Client: A tyrosine stands out on this target, sharing a set of strands with phenylalanines and histidines. What is the site like?

Consultant: It is an aromatic surface bordered by polar loops, on an ImmA/IrrE family metallo-endopeptidase from Eubacteriales. Every structure and binding verdict here comes from computation, not experiment.

Client: The target sequence is: MTRAEHEARRLLEQYGEHNPEILAERMGVRTILCDLPESVEGFYHCFRGHPIIYLADRLPPCRRRAVCGHELGHAVLHGDINSLLLEEGDERMEREADLFAAVLLLSEGHEDCCDVQSMVRETGLPEQTVRRVYDLL

The starting nanobody is: EVQLVESGGGVVQPGGSLRLSCAASGSTINGNLMAWYRQAPGKQRELVALILSEGRKNSADSVKGRFTISRVNAKDTVYLQMNSLRPEDTALYYCYMLYLGFFGAPHYWGQGTLVTVSS

The two are predicted to dock like this:
Amino acid sequence: MTRAEHEARRLLEQYGEHNPEILAERMGVRTILCDLPESVEGFYHCFRGHPIIYLADRLPPCRRRAVCGHELGHAVLHGDINSLLLEEGDERMEREADLFAAVLLLSEGHEDCCDVQSMVRETGLPEQTVRRVYDLL
Amino acid sequence: EVQLVESGGGVVQPGGSLRLSCAASGSTINGNLMAWYRQAPGKQRELVALILSEGRKNSADSVKGRFTISRVNAKDTVYLQMNSLRPEDTALYYCYMLYLGFFGAPHYWGQGTLVTVSS
């Protein structure tokens, strides 16, 4: 089990919540829906000492939860890294954040998705990442 | 009243350079996300580059290595240095500010400055 998988499961157990938007709030990380630039789906920012995840309000709910889980993954696994600056960054860090998000989203057997392809379409997470987590449920 | 005023657009030959400026009034840019967008005729508005208050920044793949966003918070001004310009860079360039706040994140657009790259 990777660090990303371990940390996601630990937080699920500690806070009793699989929805990344609600989990973040329980961890003291506020989430705000707002109108973000077209290429930015979400990011993590510390405003006057308060950790906040900003999420594009144009996103469908399932994609928004996936983006929120991804940003929360960076906050948990990668410390002070600003996720807006990782577009060209460490591909390993991006994969870890996606895996963290996938574990959160798939932990309760997502009720509306019967297969990997539906989960990929709804969440926008990489197929390899979704398949890995789906096979372990 | 928050206003963003762009300047520095014009006509330039391929391979040339331009520097766009965006002056903010009615609000400081300090603490806020600043960006440049562009819209070519018949196309959707697209992100060109963005920059956080502390100077960390990112650019669209199509302009990476050629365009550089920068900011001077004390002057409430954002810049876009455009090098190695191509005909496909022809567009109306807009300044954008996202006001990062605890209770919300309102946004503001400038009126745009035209950049034409013609052979």

How do they meet?

Consultant: Numbering runs sequentially along each chain, with no antibody scheme. The binder's CDR3 covers the target's strands, including that tyrosine, Tyr54, while CDR2 reaches the target's Leu85 and Glu87. Substitutions are always in the binder, and the residues they contact are the target's. Each mutant is built on, and compared with, the current lead.

Client: Is Leu98→Ile with Ala105→Ile tolerated without loss of affinity?

Consultant: No, predicted affinity falls. In CDR3, Leu98 grazes Asp35 and Leu36, and Ala105 rests on Cys34 and Tyr54. The mutant has no reliable pose, though isoleucine may crowd a space suited to alanine.

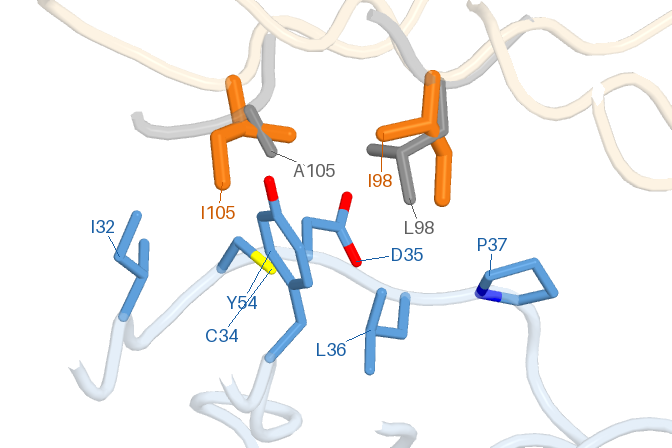
Leu98→Ile and Ala105→Ile overlaid on the earlier pose near Cys34, Asp35 and Tyr54, with old side chains gray, new ones orange and target residues blue. In every panel, a dashed line is a polar contact in that particular model; a bond that most other predictions lack is treated as absent in the text.

Client: Does Arg56→Lys with Tyr96→Val hold the target more firmly?

Consultant: No, less firmly in the model, with no dependable placement. Arg56 in CDR2 lies against Leu85, while Tyr96 in CDR3 covers Pro37 and hydrogen-bonds to Asp35's backbone. Valine lacks both ring and hydroxyl, which may matter.

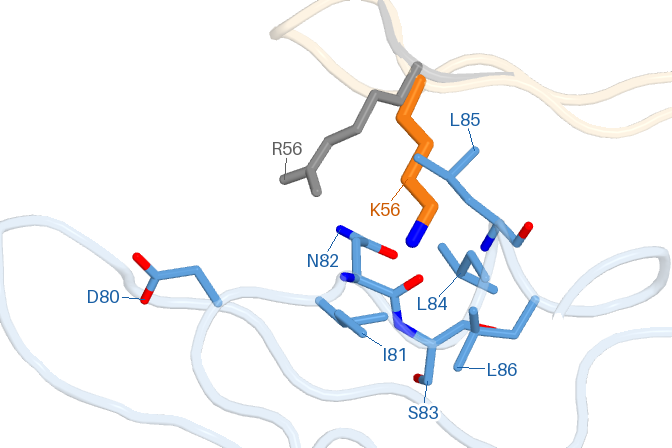
Arg56→Lys overlaid on the earlier pose near Leu84, Leu85 and Leu86.

Client: Do Lys57→Val and Leu100→Met reduce affinity?

Consultant: Yes, computed affinity decreases, and the pose is uncertain. Lys57 in CDR2 only brushes Leu85, but Leu100 in CDR3 nestles against Phe43, His45 and Tyr54. Flexible methionine may fit those rings less well.

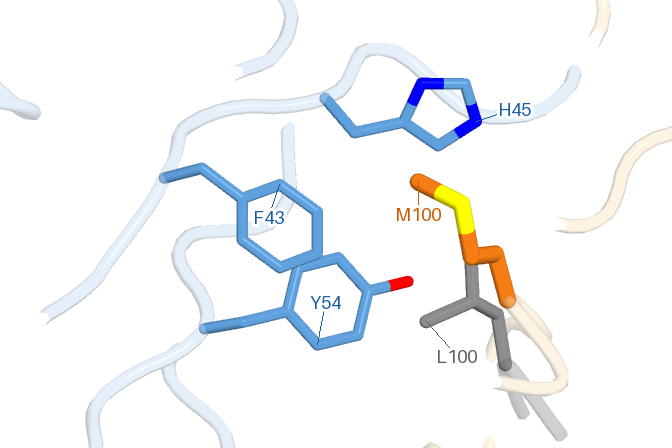
Leu100→Met beside Phe43, His45 and Tyr54.

Client: How does Phe102→Leu with Ala105→Pro look for binding?

Consultant: Poor; predicted binding deteriorates. Phe102 in CDR3 contacts Arg30, Phe47 and His50, and its backbone hydrogen-bonds to Arg30. No convincing pose emerges, perhaps because leucine covers less or proline distorts the loop.

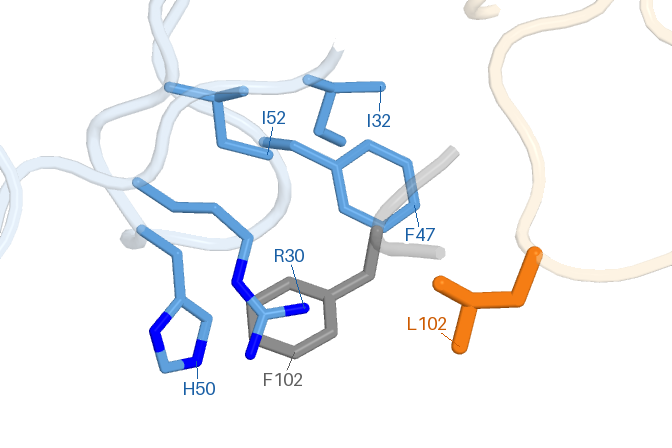
Phe102→Leu overlaid on the earlier pose near Arg30, Phe47 and His50.

Client: Does Leu33→Tyr with Ala105→Trp help or hurt?

Consultant: It hurts predicted binding and leaves the placement unresolved. Leu33 in CDR1 skims Pro37 and Leu84. Both substitutions add bulk, and tryptophan may not fit where alanine meets Cys34 and Tyr54.

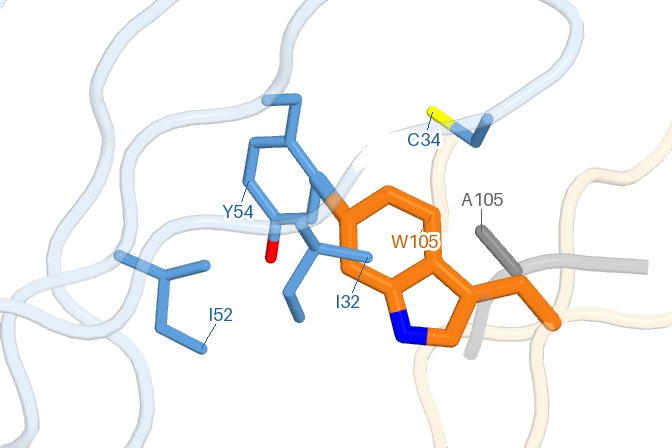
Ala105→Trp beside Cys34 and Tyr54.

Client: Is Asn58→Gln with Phe102→Ile tolerated?

Consultant: Yes, with predicted affinity about unchanged, so the starting design remains the current lead. In CDR2, Asn58's hydrogen bond to Glu87 gives way to a glancing contact with Leu86. Ile102 loses the ring's packing but keeps the backbone bond to Arg30, which may be the more important contact.

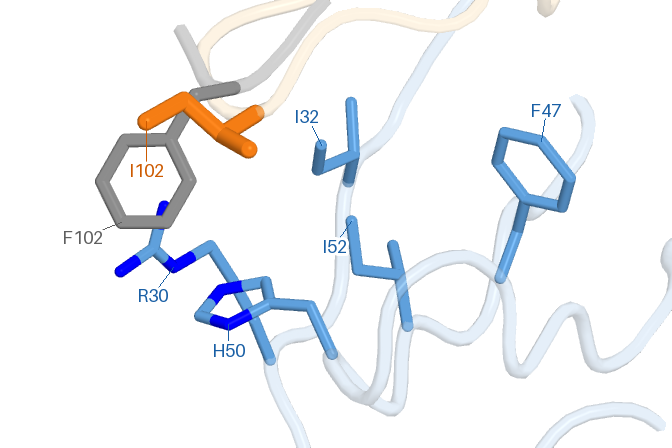
Phe102→Ile beside Arg30, Phe47 and His50.

Client: Do Leu98→Lys and Leu100→Gln give a firmer hold?

Consultant: No, a looser one is predicted, without a trustworthy pose. Both leucines turn polar, and burying a charge near Leu36 or an amide against Phe43 and Tyr54 probably costs favorable contact with water.

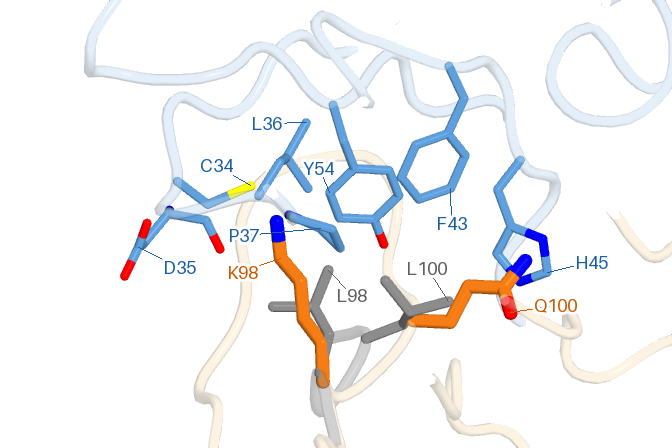
Leu98→Lys and Leu100→Gln overlaid on the earlier pose near Leu36, Phe43 and Tyr54.

Client: Does Leu52→Phe with Phe102→Ile reduce affinity?

Consultant: No, predicted affinity increases, and this becomes the current lead. Leu52 in CDR2 hardly reaches Asn82 and Leu84, whereas Phe52 packs against Phe43. Ile102 keeps the Arg30 bond and meets Phe47 and Ile52. The pose shifts, and the binder's framework Tyr37 and its Asn58 stop packing against Pro37 and Glu87, respectively. The new aromatic pairing plausibly helps, though it is not tested alone.

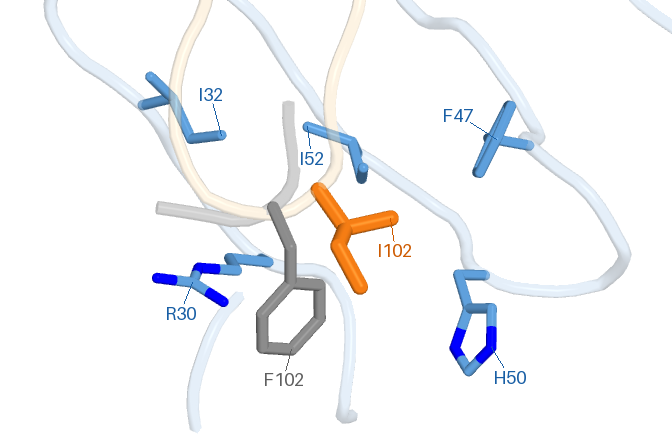
Phe102→Ile beside Arg30, Phe47 and Ile52.

Client: How do Gly31→Asp, Gly104→Glu, Pro106→Thr and His107→Asn look together?

Consultant: Promising: modelled binding improves, and all four carry forward. In CDR1, Gly31 just grazes His45, while Asp31 lies against Phe47. In CDR3, Asn107 hydrogen-bonds to Asp35 where histidine now only packs, and Phe103 gains contact with Arg30. Position 104 still brushes Ile32, and 106 has no stable contact. The gain cannot be assigned to one substitution.

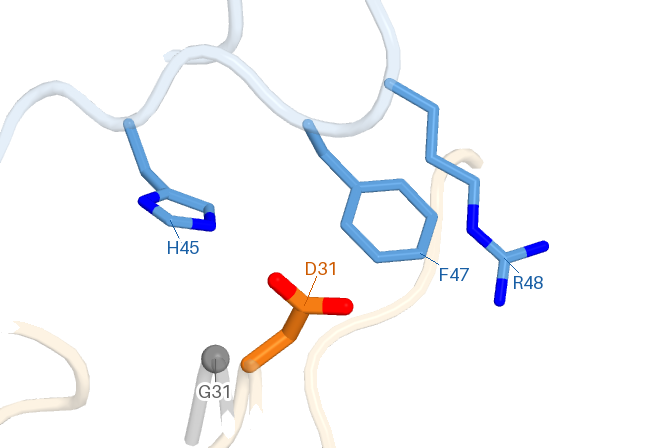
Gly31→Asp beside His45, Phe47 and Arg48.

Client: Do Asp31→Lys, Leu33→Glu, Leu50→Tyr and Gly101→Leu help or hurt?

Consultant: They hurt predicted binding badly, and no credible pose remains. Lys31 brings positive charge toward Arg48, while Glu33 and CDR2's Tyr50 put charge and bulk where leucines skim Pro37. Leu101 adds a side chain where CDR3's glycine backbone hydrogen-bonds to Tyr54. Any of these could contribute.

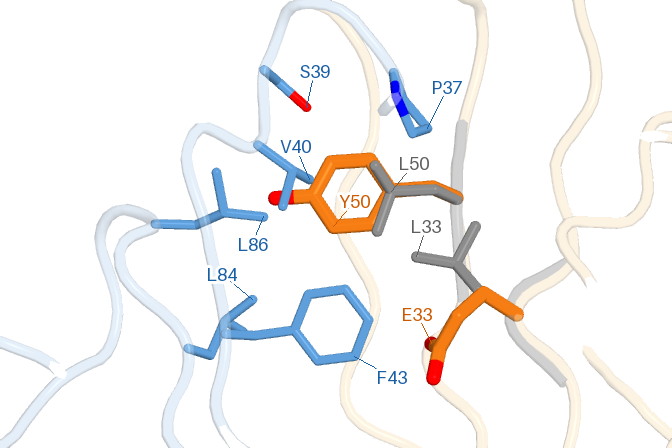
Leu33→Glu and Leu50→Tyr overlaid on the earlier pose near Pro37, Val40 and Phe43.

Client: Is Asn58→Ile with Gly101→Trp tolerated?

Consultant: No, computed affinity drops. Position 58 has no lasting contact either way. Trp101 loses the backbone bond to Tyr54 and only brushes it and Phe47, although Leu98 gains contact with Leu36. Glycine may allow a closer approach.

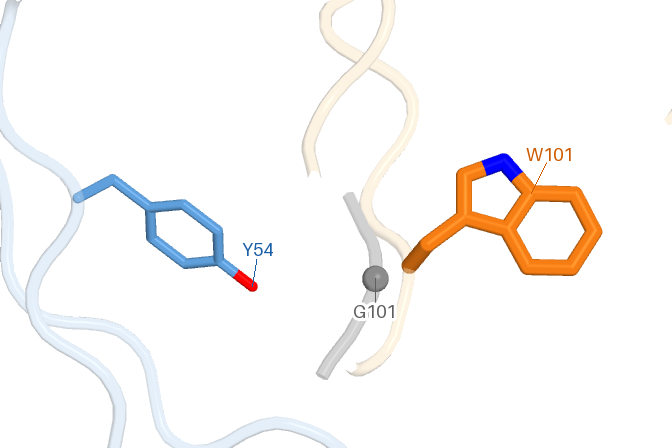
Gly101→Trp beside Tyr54.

Client: Does Ser53→Pro with Phe103→Glu hold the target more firmly?

Consultant: Yes, more firmly by prediction, giving a new current lead. In CDR2, Pro53 settles against His45, which serine scarcely reaches, and may stiffen the loop. Glu103 trades packing on Arg30 for light contact with it and Ile32. Its charge could suit the arginine, but no salt bridge appears.

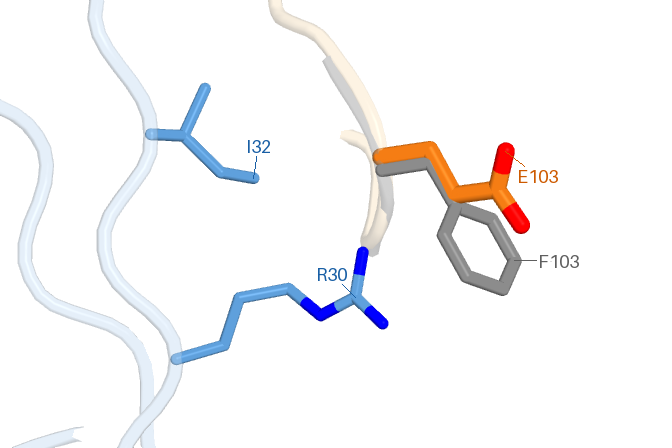
Phe103→Glu beside Arg30 and Ile32.

Client: Do Phe52→Met and Glu54→Asp reduce affinity?

Consultant: No, predicted affinity stays about steady, and neither is kept. Met52 retains Phe43 but loses phenylalanine's contact with Val40, while Asp54 in CDR2 newly reaches Ser83. Leu33 gains Pro37, and Asn107 loses its bond to Asp35's backbone, so the changes may cancel.

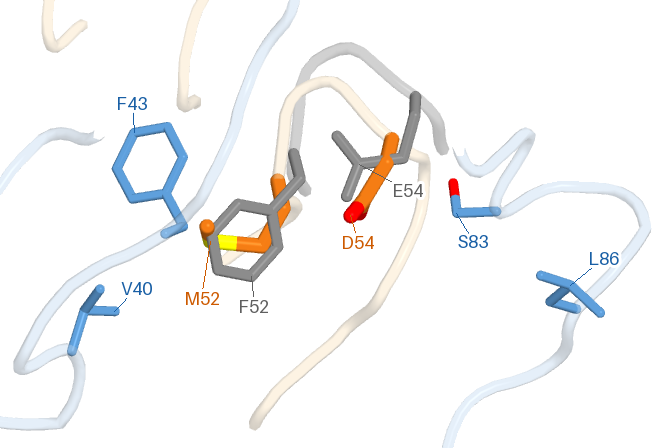
Phe52→Met and Glu54→Asp beside Val40, Phe43 and Ser83.

Client: How does Pro53→Leu with Leu100→Val look?

Consultant: Poor; modelled binding weakens. Leu53 still meets His45 but lacks proline's rigidity. The shorter Val100 keeps Tyr54 and exchanges Phe43 for Phe47, while Leu98 picks up Leu36. Losing the reach to Phe43 may be the cost.

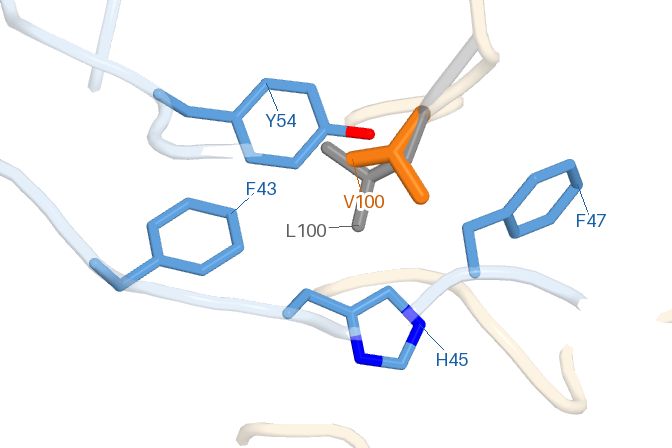
Leu100→Val beside Phe43, Phe47 and Tyr54.

Client: Does Tyr96→His with Glu103→Leu help or hurt?

Consultant: It hurts greatly in the prediction. Tyr96 packs against Pro37, while the smaller, more polar His96 makes no steady contact. Leu103 grazes Arg30 and Ile32 just as glutamate does. That points toward the lost tyrosine, though the lost charge may also count.

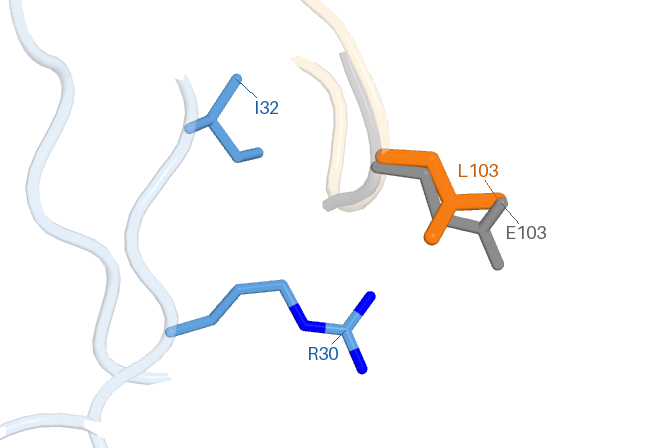
Glu103→Leu beside Arg30 and Ile32.

Client: Are Leu33→Val, Leu100→Trp, Ile102→Asn and Asn107→Gln tolerated?

Consultant: No, predicted affinity falls sharply, with no reliable pose. In the current lead, Leu33 and Leu100 both meet Phe43, Ile102 lies against Phe47, His50 and Ile52, and Asn107 bonds to Asp35's backbone. Tryptophan may overfill its space, and asparagine at 102 may be too polar, but all four contacts are at risk together.

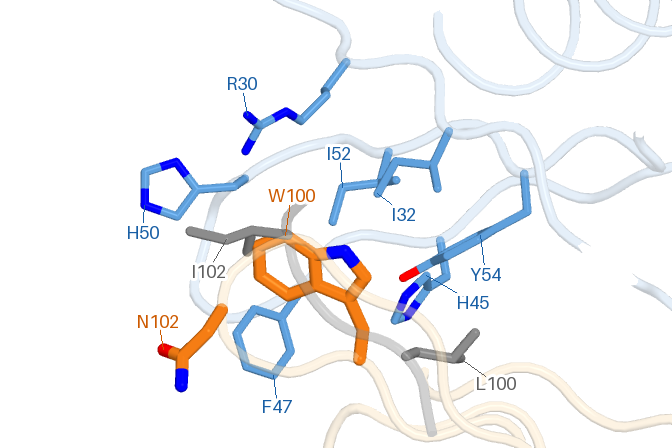
Leu100→Trp and Ile102→Asn beside Phe47, His50, Ile52 and Tyr54.

Client: Does Asn58→Gln with Tyr99→Lys give a firmer hold?

Consultant: Yes, the computed hold is firmer, and this becomes the current lead. Asn58 has no steady partner, but the longer Gln58 hydrogen-bonds to Ser39. Its earlier appearance lacks that bond, perhaps because it precedes the pose shift. Position 99 in CDR3 has no stable contact before or after. Leu100 gains Phe47, while Asn107 loses its bond to Asp35's backbone.

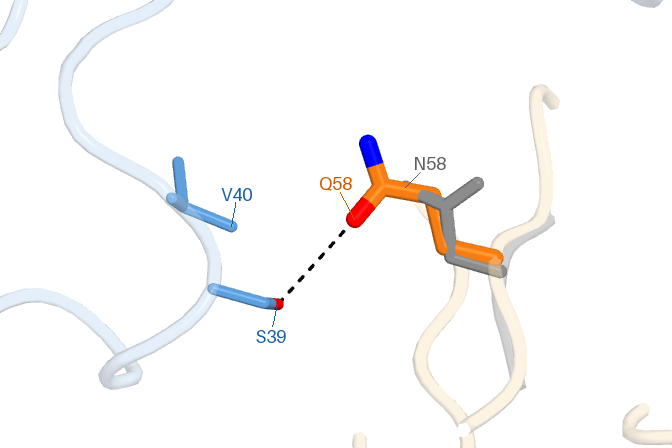
Asn58→Gln beside Ser39 and Val40.

Client: Do Lys57→Asn and Gly101→Asp reduce affinity?

Consultant: Yes, predicted affinity decreases, and both are dropped. Position 57 loses a faint contact with Glu87, and Asp101 keeps the backbone bond to Tyr54, so the contacts explain little. A side chain at 101 may strain the loop even when that bond survives.

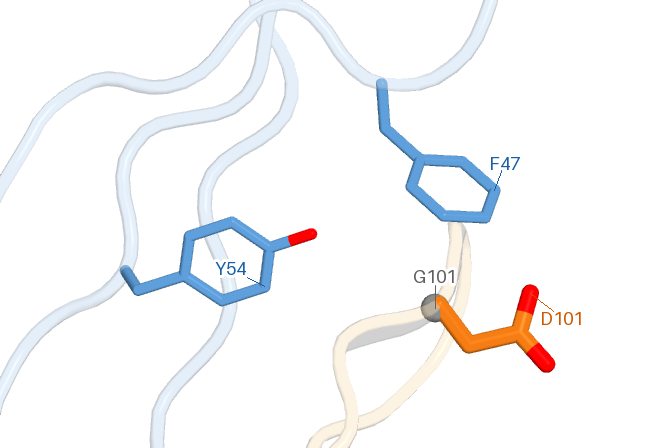
Gly101→Asp beside Phe47 and Tyr54.

Client: Which design comes out best overall?

Consultant: The mutant that adds Asn58→Gln and Tyr99→Lys. It also carries Gly31→Asp, Leu52→Phe, Ser53→Pro, Phe102→Ile, Phe103→Glu, Gly104→Glu, Pro106→Thr and His107→Asn. It has a confidently modelled interface and is predicted to bind far better than the start.

Its sequence is: EVQLVESGGGVVQPGGSLRLSCAASGSTINDNLMAWYRQAPGKQRELVALIFPEGRKQSADSVKGRFTISRVNAKDTVYLQMNSLRPEDTALYYCYMLKLGIEEATNYWGQGTLVTVSS

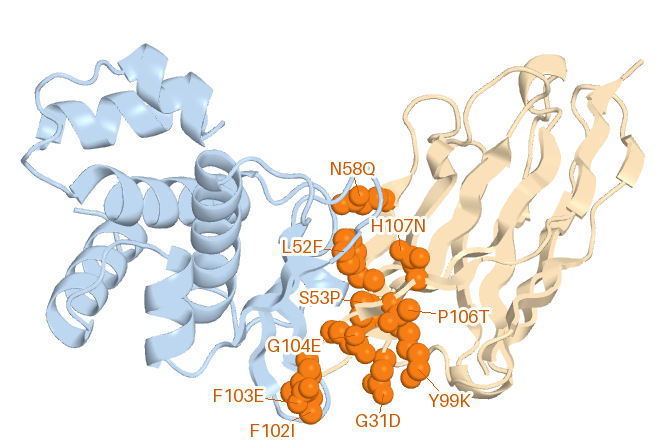
The final complex, with the target pale blue, the binder pale orange and side chains that differ from the start as orange spheres.

Client: So what does this target want from a binder?

Consultant: The predictions favor well-fitted nonpolar side chains over its aromatic strands. The binder's Leu100 is central, meeting the target's Phe43, His45, Phe47 and Tyr54. Leu33, Phe52 and Leu98 also cover Phe43, Pro53 meets His45, and Ile102 meets Phe47 and His50. The binder's Tyr96 and Leu50 cover the target's Pro37.

They favor staying small at the binder's Gly101 and Ala105, both beside Tyr54, and keeping backbone bonds from Gly101 to Tyr54 and Ile102 to Arg30. Polar groups suit the rim, where the binder's Asp31 forms a salt bridge with Arg48, Gln58 bonds to Ser39, and Asn107 to Asp35.

Since substitutions always come in groups, individual roles remain inferences. With that caution, the predictions favor avoiding bulk at 101 and 105, polar replacements for the nonpolar core, and any exchange of the binder's Leu100 or Tyr96.